# Reading a Nanobody Interface on an EboA Domain Protein, One Edit at a Time

## The starting design and how it sits

The target is an EboA domain-containing protein from Algoriphagus, and the sequence shown may be just one domain of it. The binder is a nanobody of 126 residues. Both chains are numbered sequentially from their first residue.

Target sequence: MYELEALYAALPVMPFSKEMVGRAREGLRTNITSVFDAVALNNPYPSTYFDEDAWNQMVVKAIFMQRPLYKIQNSDQRANLALAGIIIDFAHERWAAGRDVMPELWRFVGPFISEENIQDIRKVVEGGDELEQKAALLACNMSDYPEAKALLKQYPKIEEKIKSGFITWEAIGQEAFERN

Starting nanobody: QVQLVESGGGLVQAGGSLRLSCAASGRDFILFAMGWFRQAQGKEREFVATIRFFSGGTYYTNSVKGRFTISRDDATNTVYLQMNSLKPEDTAIYYCAAPEIYVRGGVLKPSQVSYWGQGTQVTVSS

Co-folded model of the target and the binder:
Amino acid sequence: MYELEALYAALPVMPFSKEMVGRAREGLRTNITSVFDAVALNNPYPSTYFDEDAWNQMVVKAIFMQRPLYKIQNSDQRANLALAGIIIDFAHERWAAGRDVMPELWRFVGPFISEENIQDIRKVVEGGDELEQKAALLACNMSDYPEAKALLKQYPKIEEKIKSGFITWEAIGQEAFERN
Amino acid sequence: QVQLVESGGGLVQAGGSLRLSCAASGRDFILFAMGWFRQAQGKEREFVATIRFFSGGTYYTNSVKGRFTISRDDATNTVYLQMNSLKPEDTAIYYCAAPEIYVRGGVLKPSQVSYWGQGTQVTVSS
């Protein structure tokens, strides 16, 4: 157990770092949280060396395992449309089953808010609890889409806290883990 | 590395019921979905049902809707297929299936499946 954790945490400084992608992905297949976290969290290796498919699969699994997504390094730099689509599909499936979604997942949608998904964001802002509302509005702040910007402006106190750095993905993620 | 093991097949009269089980085992792993395919003699494998683990959503091929129910026991990591009102045309080898990675959509294609079970025979007599 601890040997595997140490191996995966060392990936960024090991020689032949590009050649270790297969090993890093093998470590992500586990249901053992500490081994998964050693690859996925507080580790620059995935953002540096994973292709888009490997990256998206890692993020999806982190959501499934309910890991603290704010600890995934460089996730905003790796934002991509394919991942946003997967996340929207997740939300739709959860809602159809009468379940909620973790607030942090909206981080991966924010840069890709569009006519096709703005109503999903609006649903969360208008019908979610305070933590979900903060996350959806923080995602709107990441967006260039005019309707997302307009939605954020309807909540000026939250917008002010977002722009000043008081509401962050870390704060949202920490509050979510305290509830669980 | 993941092994899928089916059980519960057998011979049953038309109108009867069977419950198939699929236990997923192997080293430590997480699956996002599991499903059932079937293959009648001389035909291609066809999709029967999927259960999505993240959402709990279920999906069925049209010929089994209302008669078959897929379910999951999270405690035992086992997926079930309850087959009611069985017809002779349901006769087939039933295969448990799982993709290795997350797959979008409800219906699994054979090309998306990474792990197949060995199959269990279901025979429905008149």

All structures here are modelled, and every effect on binding is judged by computer from the predicted interface, not measured at the bench.

In the model, all three binding loops of the nanobody touch a largely helical face of the target. In CDR1, the binder's Ile30 and Phe32 lie against the target's Lys61 and Phe64. In CDR2, Arg52 forms a salt bridge with the target's Glu93, Ser55 hydrogen-bonds to that same glutamate, and Phe54 lies nearby. In CDR3, Glu100 pairs with the target's Arg29, Arg104 pairs with its Asp89, and between them Tyr102 covers Val60, Ile86 and Phe90. The patch is thus greasy in places, with charges of both signs around it. Each mutant below is compared with the incumbent, the best design up to that point.

## The tip of CDR2

What happens if the aromatic ring at the tip of CDR2 becomes a small amide? The edit is Phe54Asn. Phe54 packs against the target's Ile63, Phe64, Phe90 and Arg94, and its backbone hydrogen-bonds to Arg94.

Result: the edit is expected to help, and it becomes part of the incumbent. Asn54 still touches the target's Phe64, Phe90 and Arg94, adds contact with Glu93, and its backbone now hydrogen-bonds to Arg99 as well as Arg94. A likely reason is that a polar side chain suits the charged residues here better than a ring does.

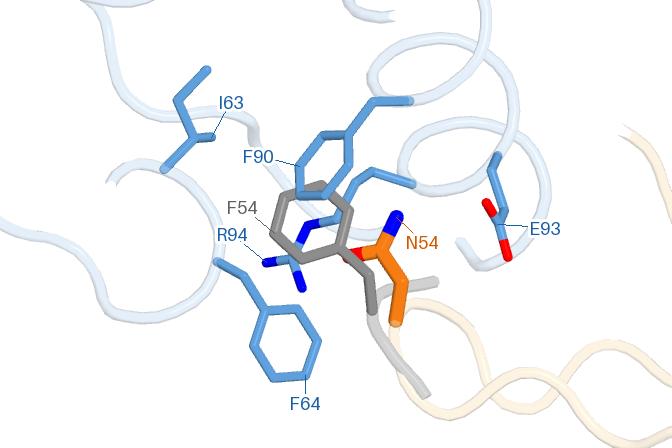
Close-up of Phe54Asn, with the old side chain gray, the new one orange and the target's Ile63, Phe64, Phe90, Glu93 and Arg94 blue. In every panel, a dashed line is a polar contact in that particular model; a bond that most other predictions lack is treated as absent in the text.

## The middle and far side of CDR3

Can the same amide stand in for a tyrosine in CDR3? The edit is Tyr102Asn. Tyr102 packs on the target's Val60, Ile86 and Phe90, hydrogen-bonds to Glu93, and makes a backbone hydrogen bond to Gln57.

Result: this edit is expected to hurt badly, so the incumbent stands. The model no longer settles on a reliable placement, and no new contacts can be read. Asparagine probably offers too little nonpolar surface to cover the target's greasy patch.

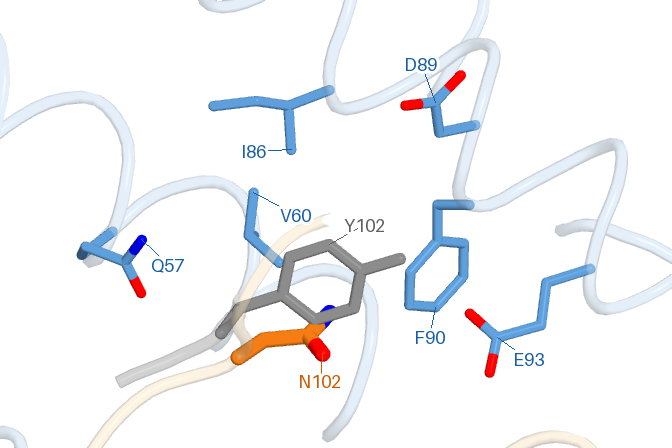
Tyr102Asn laid onto the earlier design's pose, with the target's Gln57, Val60, Ile86, Asp89, Phe90 and Glu93.

Does Arg104 matter for its charge, or just for its bulk? The edit is Arg104Tyr. The arginine forms a salt bridge with the target's Asp89, packs on Gly85 and Ile86, and hydrogen-bonds to the backbone of Gly85.

Result: binding is expected to suffer, and the edit is dropped. Tyr104 still packs on the target's Gly85, Ile86 and Asp89, and the binder's Tyr102 gains a hydrogen bond to Asp89. Yet the salt bridge is gone, and losing that charge pairing is the probable cause.

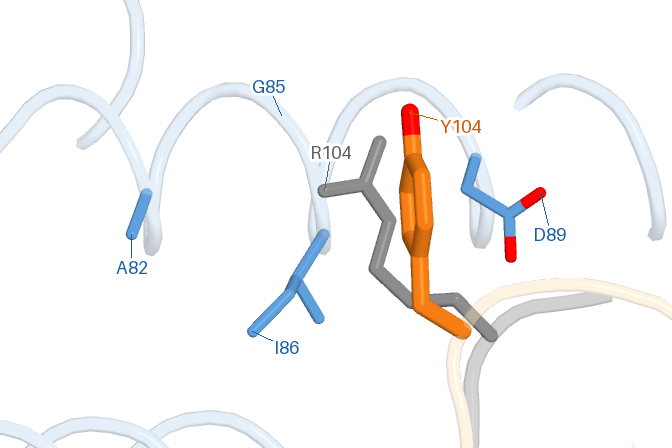
Close-up of Arg104Tyr beside the target's Ala82, Gly85, Ile86 and Asp89.

## CDR2 again, at neighbouring positions

Asparagine and aspartate have nearly the same shape, so does a negative charge at position 54 change anything? The edit is Asn54Asp. Asn54 touches the target's Phe64, Phe90, Glu93 and Arg94, with backbone hydrogen bonds to Arg94 and Arg99.

Result: the mutant is expected to hurt binding, and asparagine stays. Asp54 keeps Phe64, Phe90 and the backbone bond to Arg94, but loses its contact with Glu93 and its bond to Arg99. The binder's Tyr59 gains a hydrogen bond to Glu93, while CDR1 loses backbone hydrogen bonds to the target's Arg29 and Asn31. Repulsion between Asp54 and the target's Glu93 may be to blame.

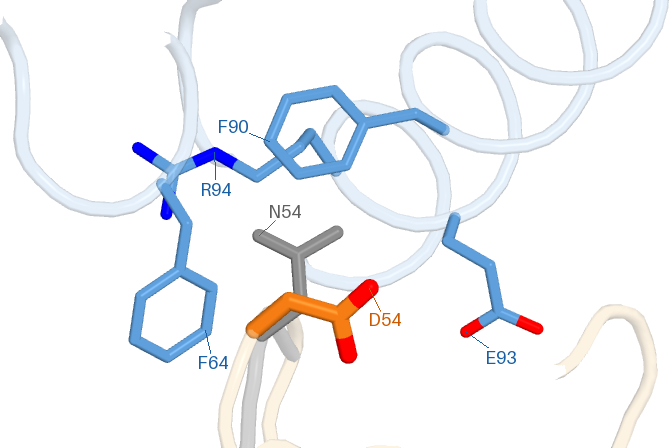
Close-up of Asn54Asp with the target's Phe64, Phe90, Glu93 and Arg94.

Next door, can a rigid residue replace a small polar one? The edit is Ser55Pro. Ser55 packs on the target's Glu93 and hydrogen-bonds to it.

Result: a large loss is expected, and the incumbent is unchanged. No dependable pose emerges, so the new contacts are unknown. Proline's side chain has no polar group to replace serine's, which may explain part of the loss.

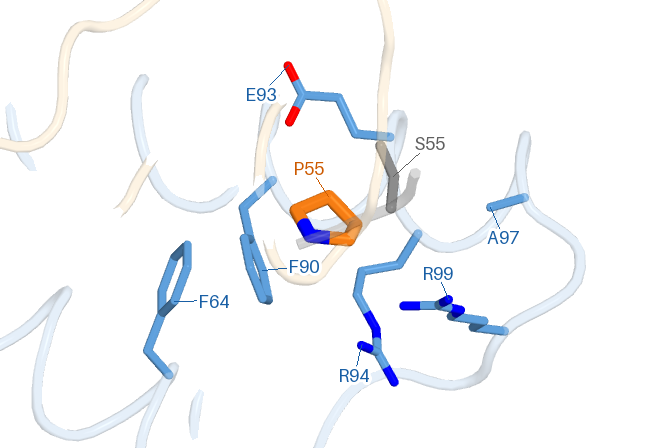
Close-up of Ser55Pro near the target's Phe64, Phe90, Glu93, Arg94, Ala97 and Arg99.

## Across the loops, in pairs

What if one hydroxyl is added in CDR1 while another is removed in CDR3? The edits are Phe32Tyr and Tyr102Phe. Phe32 packs on the target's Lys61 and Phe64; Tyr102 covers Val60, Ile86 and Phe90, hydrogen-bonds to Glu93, and reaches Gln57 through its backbone.

Result: together the edits are expected to hurt, and neither is kept. Phe102 retains the packing and the backbone bond to Gln57 but loses the bond to Glu93. Tyr32 keeps Phe64 and loses Lys61. The missing hydroxyl at 102 is a plausible factor, though the pair cannot be separated here.

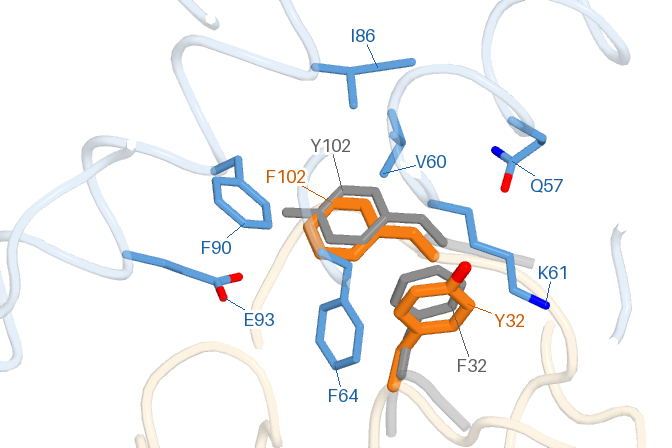
Close-up of Phe32Tyr and Tyr102Phe with the target's Gln57, Val60, Lys61, Phe64, Ile86, Phe90 and Glu93.

Can CDR3 trade its acid for a ring, and its ring for a smaller one? The edits are Glu100Tyr and Tyr102His. Glu100 packs on the target's Arg29 and forms a salt bridge with it, while Tyr102 holds the contacts just described.

Result: the double mutant is expected to hurt binding severely, and both edits are discarded. The model finds no trustworthy pose. The loss of negative charge opposite Arg29 may contribute, but the shares of the two edits are unknown.

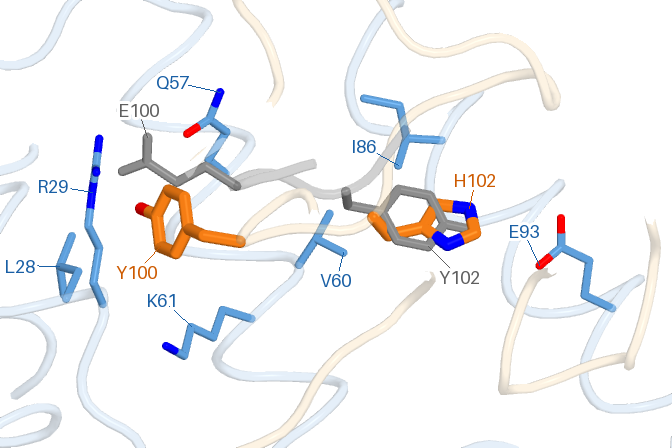
Close-up of Glu100Tyr and Tyr102His with the target's Leu28, Arg29, Gln57, Val60, Lys61, Ile86 and Glu93.

Does phenylalanine at 54 fare differently when an acid is added elsewhere? The edits are Asn54Phe, which restores the starting residue, and Ser111Glu. Asn54 has the contacts listed above; Ser111, in CDR3, has no steady contact with the target.

Result: the pair is expected to hurt, so Asn54 and Ser111 remain. Phe54 keeps the target's Phe64 and Phe90 and the backbone bond to Arg94, but loses packing on Glu93 and Arg94 and the bond to Arg99. Glu111 touches nothing steadily. The result agrees with the first mutant, where the opposite swap at 54 was tested alone: a nonpolar ring seems poorly suited to these charged neighbours.

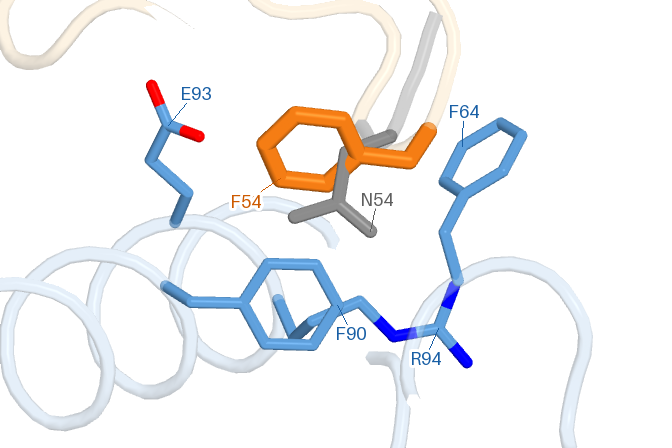
Close-up of Asn54Phe with the target's Phe64, Phe90, Glu93 and Arg94.

Might aspartate at 54 and proline at 55 compensate for each other? The edits are Asn54Asp and Ser55Pro. In the incumbent, both residues touch the target's Glu93, and Ser55 hydrogen-bonds to it.

Result: no rescue appears; the combination is expected to hurt greatly, and the incumbent holds. The pose is again unreliable. Each edit is also predicted to be harmful alone, Ser55Pro much more so, which suggests that losing serine's polar group weighs heavily here too.

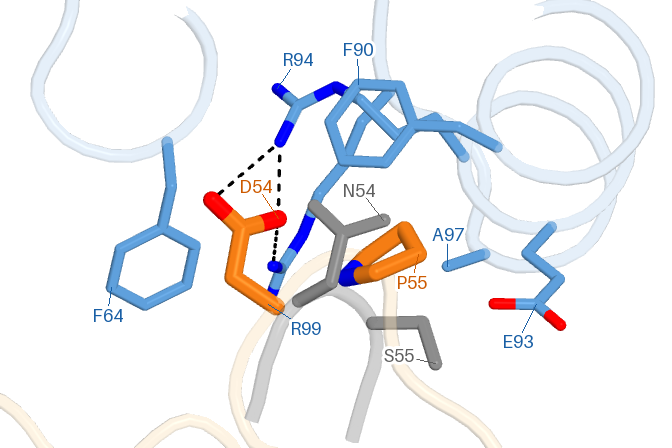
Close-up of Asn54Asp and Ser55Pro with the target's Phe64, Phe90, Glu93, Arg94, Ala97 and Arg99.

How much freedom do CDR1 and CDR3 have to change nonpolar residues? The edits are Phe32Met and Ile101Pro. Phe32 packs on the target's Lys61 and Phe64, and Ile101 packs on Gln57.

Result: a severe loss is expected, and neither edit is carried forward. No pose can be relied on. Proline may stiffen CDR3 right beside the important Tyr102, but this mutant cannot say which edit does the damage.

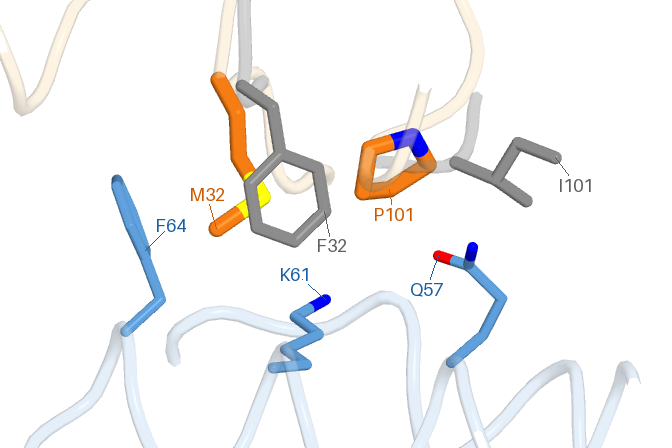
Phe32Met and Ile101Pro laid onto the earlier design's pose, with the target's Gln57, Lys61 and Phe64.

## Charges and polar groups in CDR2 and CDR3

Can acids be better placed against the target's arginines? The edits are Gly56Asp and Glu100Asp. Gly56, in CDR2, makes only marginal contact with the target's Arg99; Glu100 packs on Arg29 and forms a salt bridge with it.

Result: together these edits are expected to help, and both join the incumbent. Asp56 forms a new salt bridge with Arg99, and the shorter Asp100 keeps the one with Arg29. One blemish is that the binder's Arg72 now sits near Arg99, like charge facing like. The added opposite-charge pair at 56 is a reasonable explanation, but the edits are not tested apart.

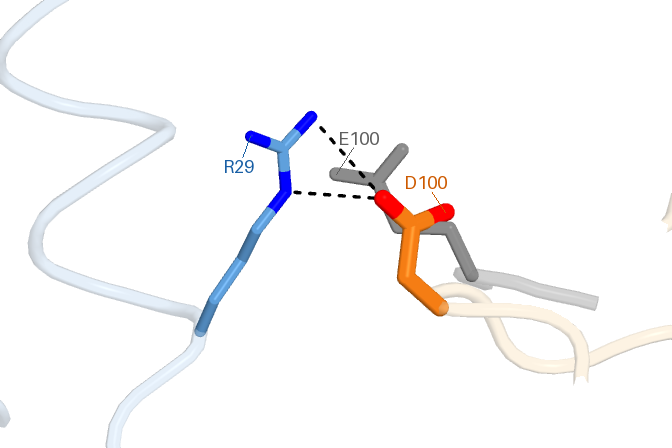
Close-up of Glu100Asp beside the target's Arg29.

With those acids in place, would an even smaller polar residue do at 54? The edit is Asn54Ser. In this incumbent, the side chain of Asn54 hydrogen-bonds to the target's Glu93 and Arg94 and to the backbone of Phe90, while its own backbone bonds to Arg94 and Arg99.

Result: the edit is expected to hurt, and asparagine stays. Ser54 keeps the bond to Glu93 and both backbone bonds, but loses the side-chain bonds to Phe90 and Arg94. Serine is probably too short to hold the full set.

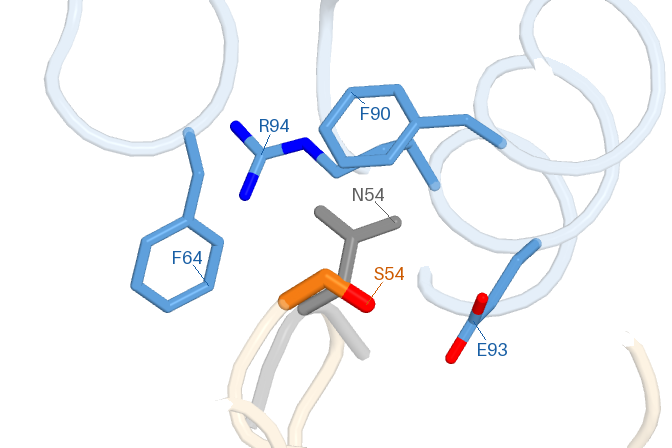
Close-up of Asn54Ser with the target's Phe64, Phe90, Glu93 and Arg94.

Can position 102 carry an acid? The edit is Tyr102Glu. Tyr102 still packs on the target's Val60, Ile86 and Phe90, bonds to Glu93, and holds Gln57 through its backbone.

Result: binding is expected to drop steeply, and the edit is rejected. No pose is convincing enough to read. A negative charge fits badly against a greasy patch with the target's Glu93 beside it.

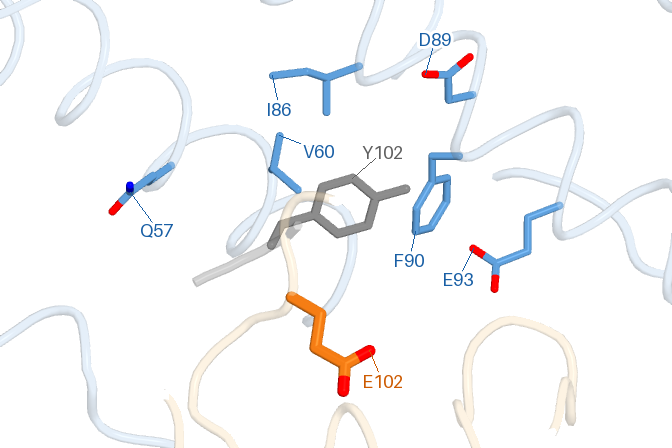
Close-up of Tyr102Glu with the target's Gln57, Val60, Ile86, Asp89, Phe90 and Glu93.

What about a larger aromatic at 102, paired with the acid at 54? The edits are Asn54Asp and Tyr102Trp. Asn54 holds its network around the target's Phe90, Glu93, Arg94 and Arg99, and Tyr102 its central contacts.

Result: the pair is expected to hurt badly, leaving the incumbent as it is. The pose is not dependable. Asn54Asp alone was predicted to be harmful, but less severely, so tryptophan may add to the harm; its greater size is one possible reason.

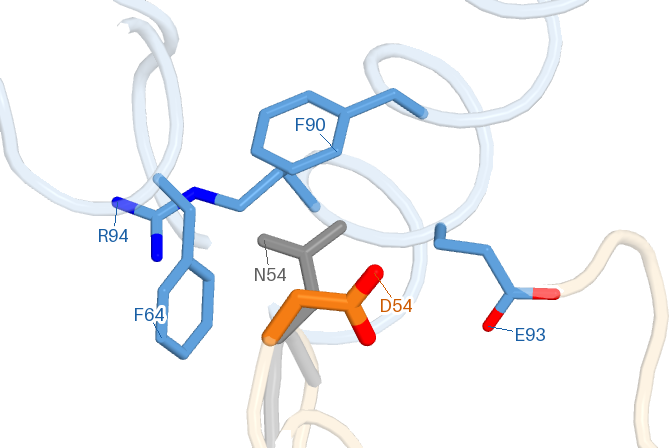
Close-up of Asn54Asp with the target's Phe64, Phe90, Glu93 and Arg94.

## CDR1 and its partners

Is there room for a ring at the start of CDR1, and can Arg52 give up its charge? The edits are Asp28Phe and Arg52Asn. Asp28 makes backbone hydrogen bonds to the target's Thr30 and Asn31; Arg52 packs on Glu93 and forms a salt bridge with it.

Result: the two edits together are expected to hurt, and both are dropped. Phe28 keeps the backbone bonds and gains packing on the target's Met1 and Ile32. Asn52 keeps only a hydrogen bond to Glu93, and Asn54 loses some contacts too. The lost salt bridge is the likelier culprit, though the edits are not separated.

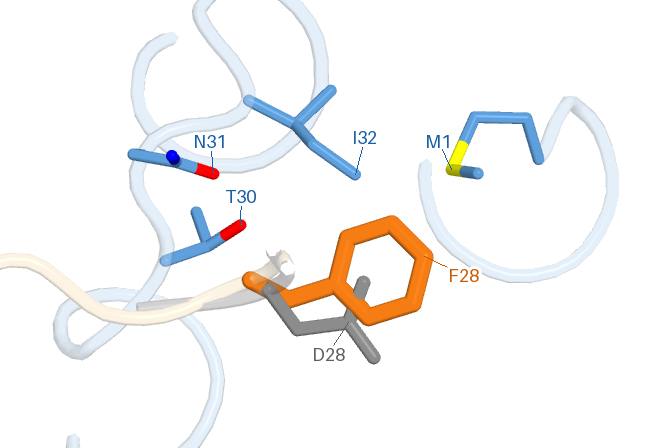
Close-up of Asp28Phe with the target's Met1, Thr30, Asn31 and Ile32.

Does position 32 need an aromatic ring? The edit is Phe32Leu. Phe32 packs on the target's Lys61 and Phe64.

Result: losing the ring is expected to help, and Leu32 enters the incumbent. It packs on the same two target residues, so the contacts do not explain the gain. Leucine is at least still nonpolar, as this spot seems to allow.

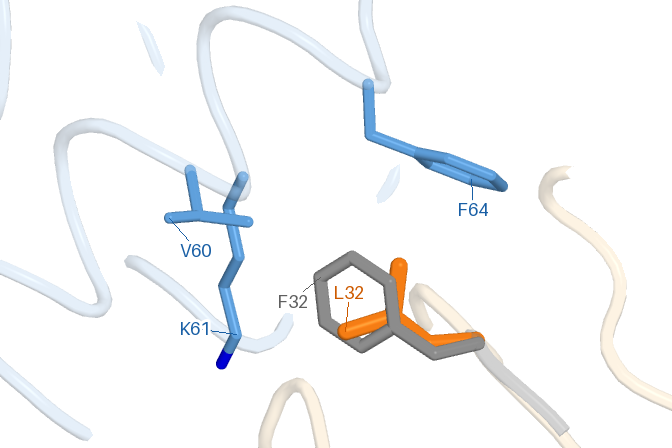
Close-up of Phe32Leu with the target's Val60, Lys61 and Phe64.

Could a longer amide at 54 reach further, with a tyrosine at 28? The edits are Asp28Tyr and Asn54Gln. Asp28 has its backbone bonds to the target's Thr30 and Asn31 and packs on Ile32; Asn54 has its full network.

Result: the mutant is expected to hurt, and neither edit survives. Tyr28 packs on the target's Met1 and Ile32 but loses both backbone bonds. Gln54 keeps Glu93 and its backbone bonds, yet loses its side-chain bonds to Phe90 and Arg94. The extra length of glutamine may fit less well, but the blame cannot be divided.

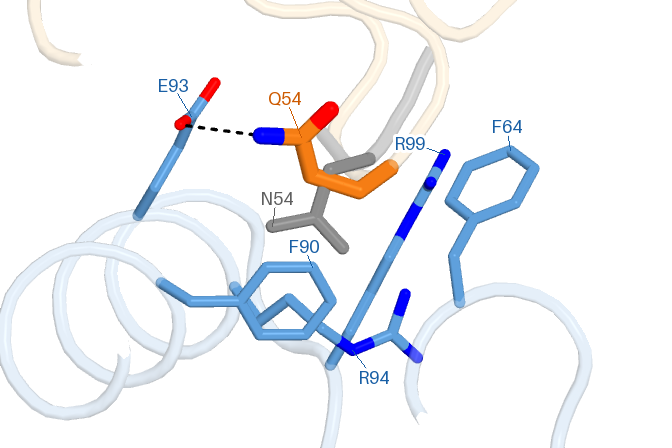
Close-up of Asn54Gln with the target's Phe64, Phe90, Glu93, Arg94 and Arg99.

## The centre of CDR3 once more

If position 102 wants nonpolar bulk, will a flexible chain serve? The edit is Tyr102Met. Tyr102 packs on the target's Val60, Ile86 and Phe90, with its hydrogen bond to Glu93 and its backbone bond to Gln57.

Result: the edit is expected to hurt severely, and tyrosine remains. Met102 still packs on Val60 and Phe90 but loses Ile86 and both hydrogen bonds. Nonpolar character alone is evidently not enough in the model; the ring and hydroxyl together probably matter.

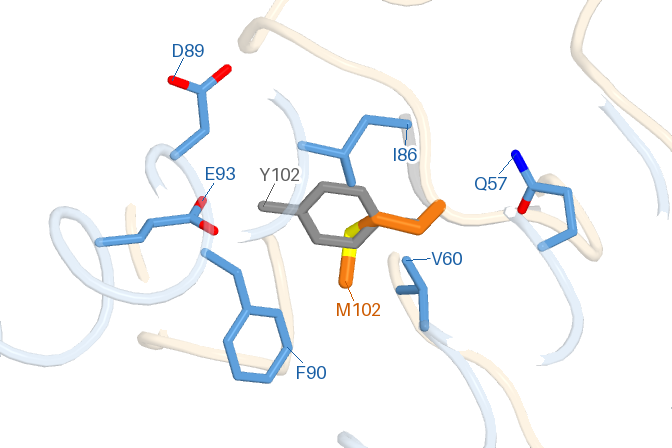
Close-up of Tyr102Met with the target's Gln57, Val60, Ile86, Asp89, Phe90 and Glu93.

## The best design and what this target wants

The overall best design carries four edits to the start: Phe32Leu, Phe54Asn, Gly56Asp and Glu100Asp. It is predicted to bind far better than the starting nanobody, with a confidently modelled interface.

Best nanobody: QVQLVESGGGLVQAGGSLRLSCAASGRDFILLAMGWFRQAQGKEREFVATIRFNSDGTYYTNSVKGRFTISRDDATNTVYLQMNSLKPEDTAIYYCAAPDIYVRGGVLKPSQVSYWGQGTQVTVSS

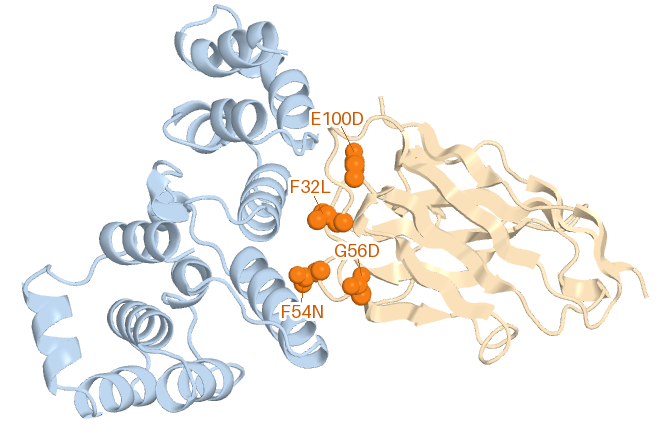
The whole final complex, with the target pale blue, the binder pale orange and the side chains that differ from the start shown as orange spheres.

The predictions favor keeping tyrosine at 102, the centre of the interface. It covers the target's Val60, Ile86 and Phe90 while bonding to Glu93. Asparagine, glutamate and methionine all look very damaging there, and phenylalanine, histidine and tryptophan also fail, though only alongside other edits.

At 54, they favor asparagine, a compact, uncharged polar residue. Aspartate and serine are predicted to be worse on their own; phenylalanine is worse too, and glutamine appears so in a pair. At 55, keep serine and avoid proline.

Around the edge, match charges. Arg104 faces the target's Asp89, and replacing it with tyrosine is predicted to cost binding. Arg52 faces Glu93, though its one replacement came with another edit. Acids at 56 and 100 are favored as a pair near the target's Arg99 and Arg29. The Asp56 salt bridge persists in the best model, but the one from Asp100 is not among its listed contacts, so that lesson is less secure.

At 32, leucine is favored over phenylalanine, for reasons the contacts leave open. At 28, aspartate stays by default, since both aromatic replacements were tried only in losing pairs. Ile101 rests on Gln57, and proline there is best avoided, with the same caution about paired edits.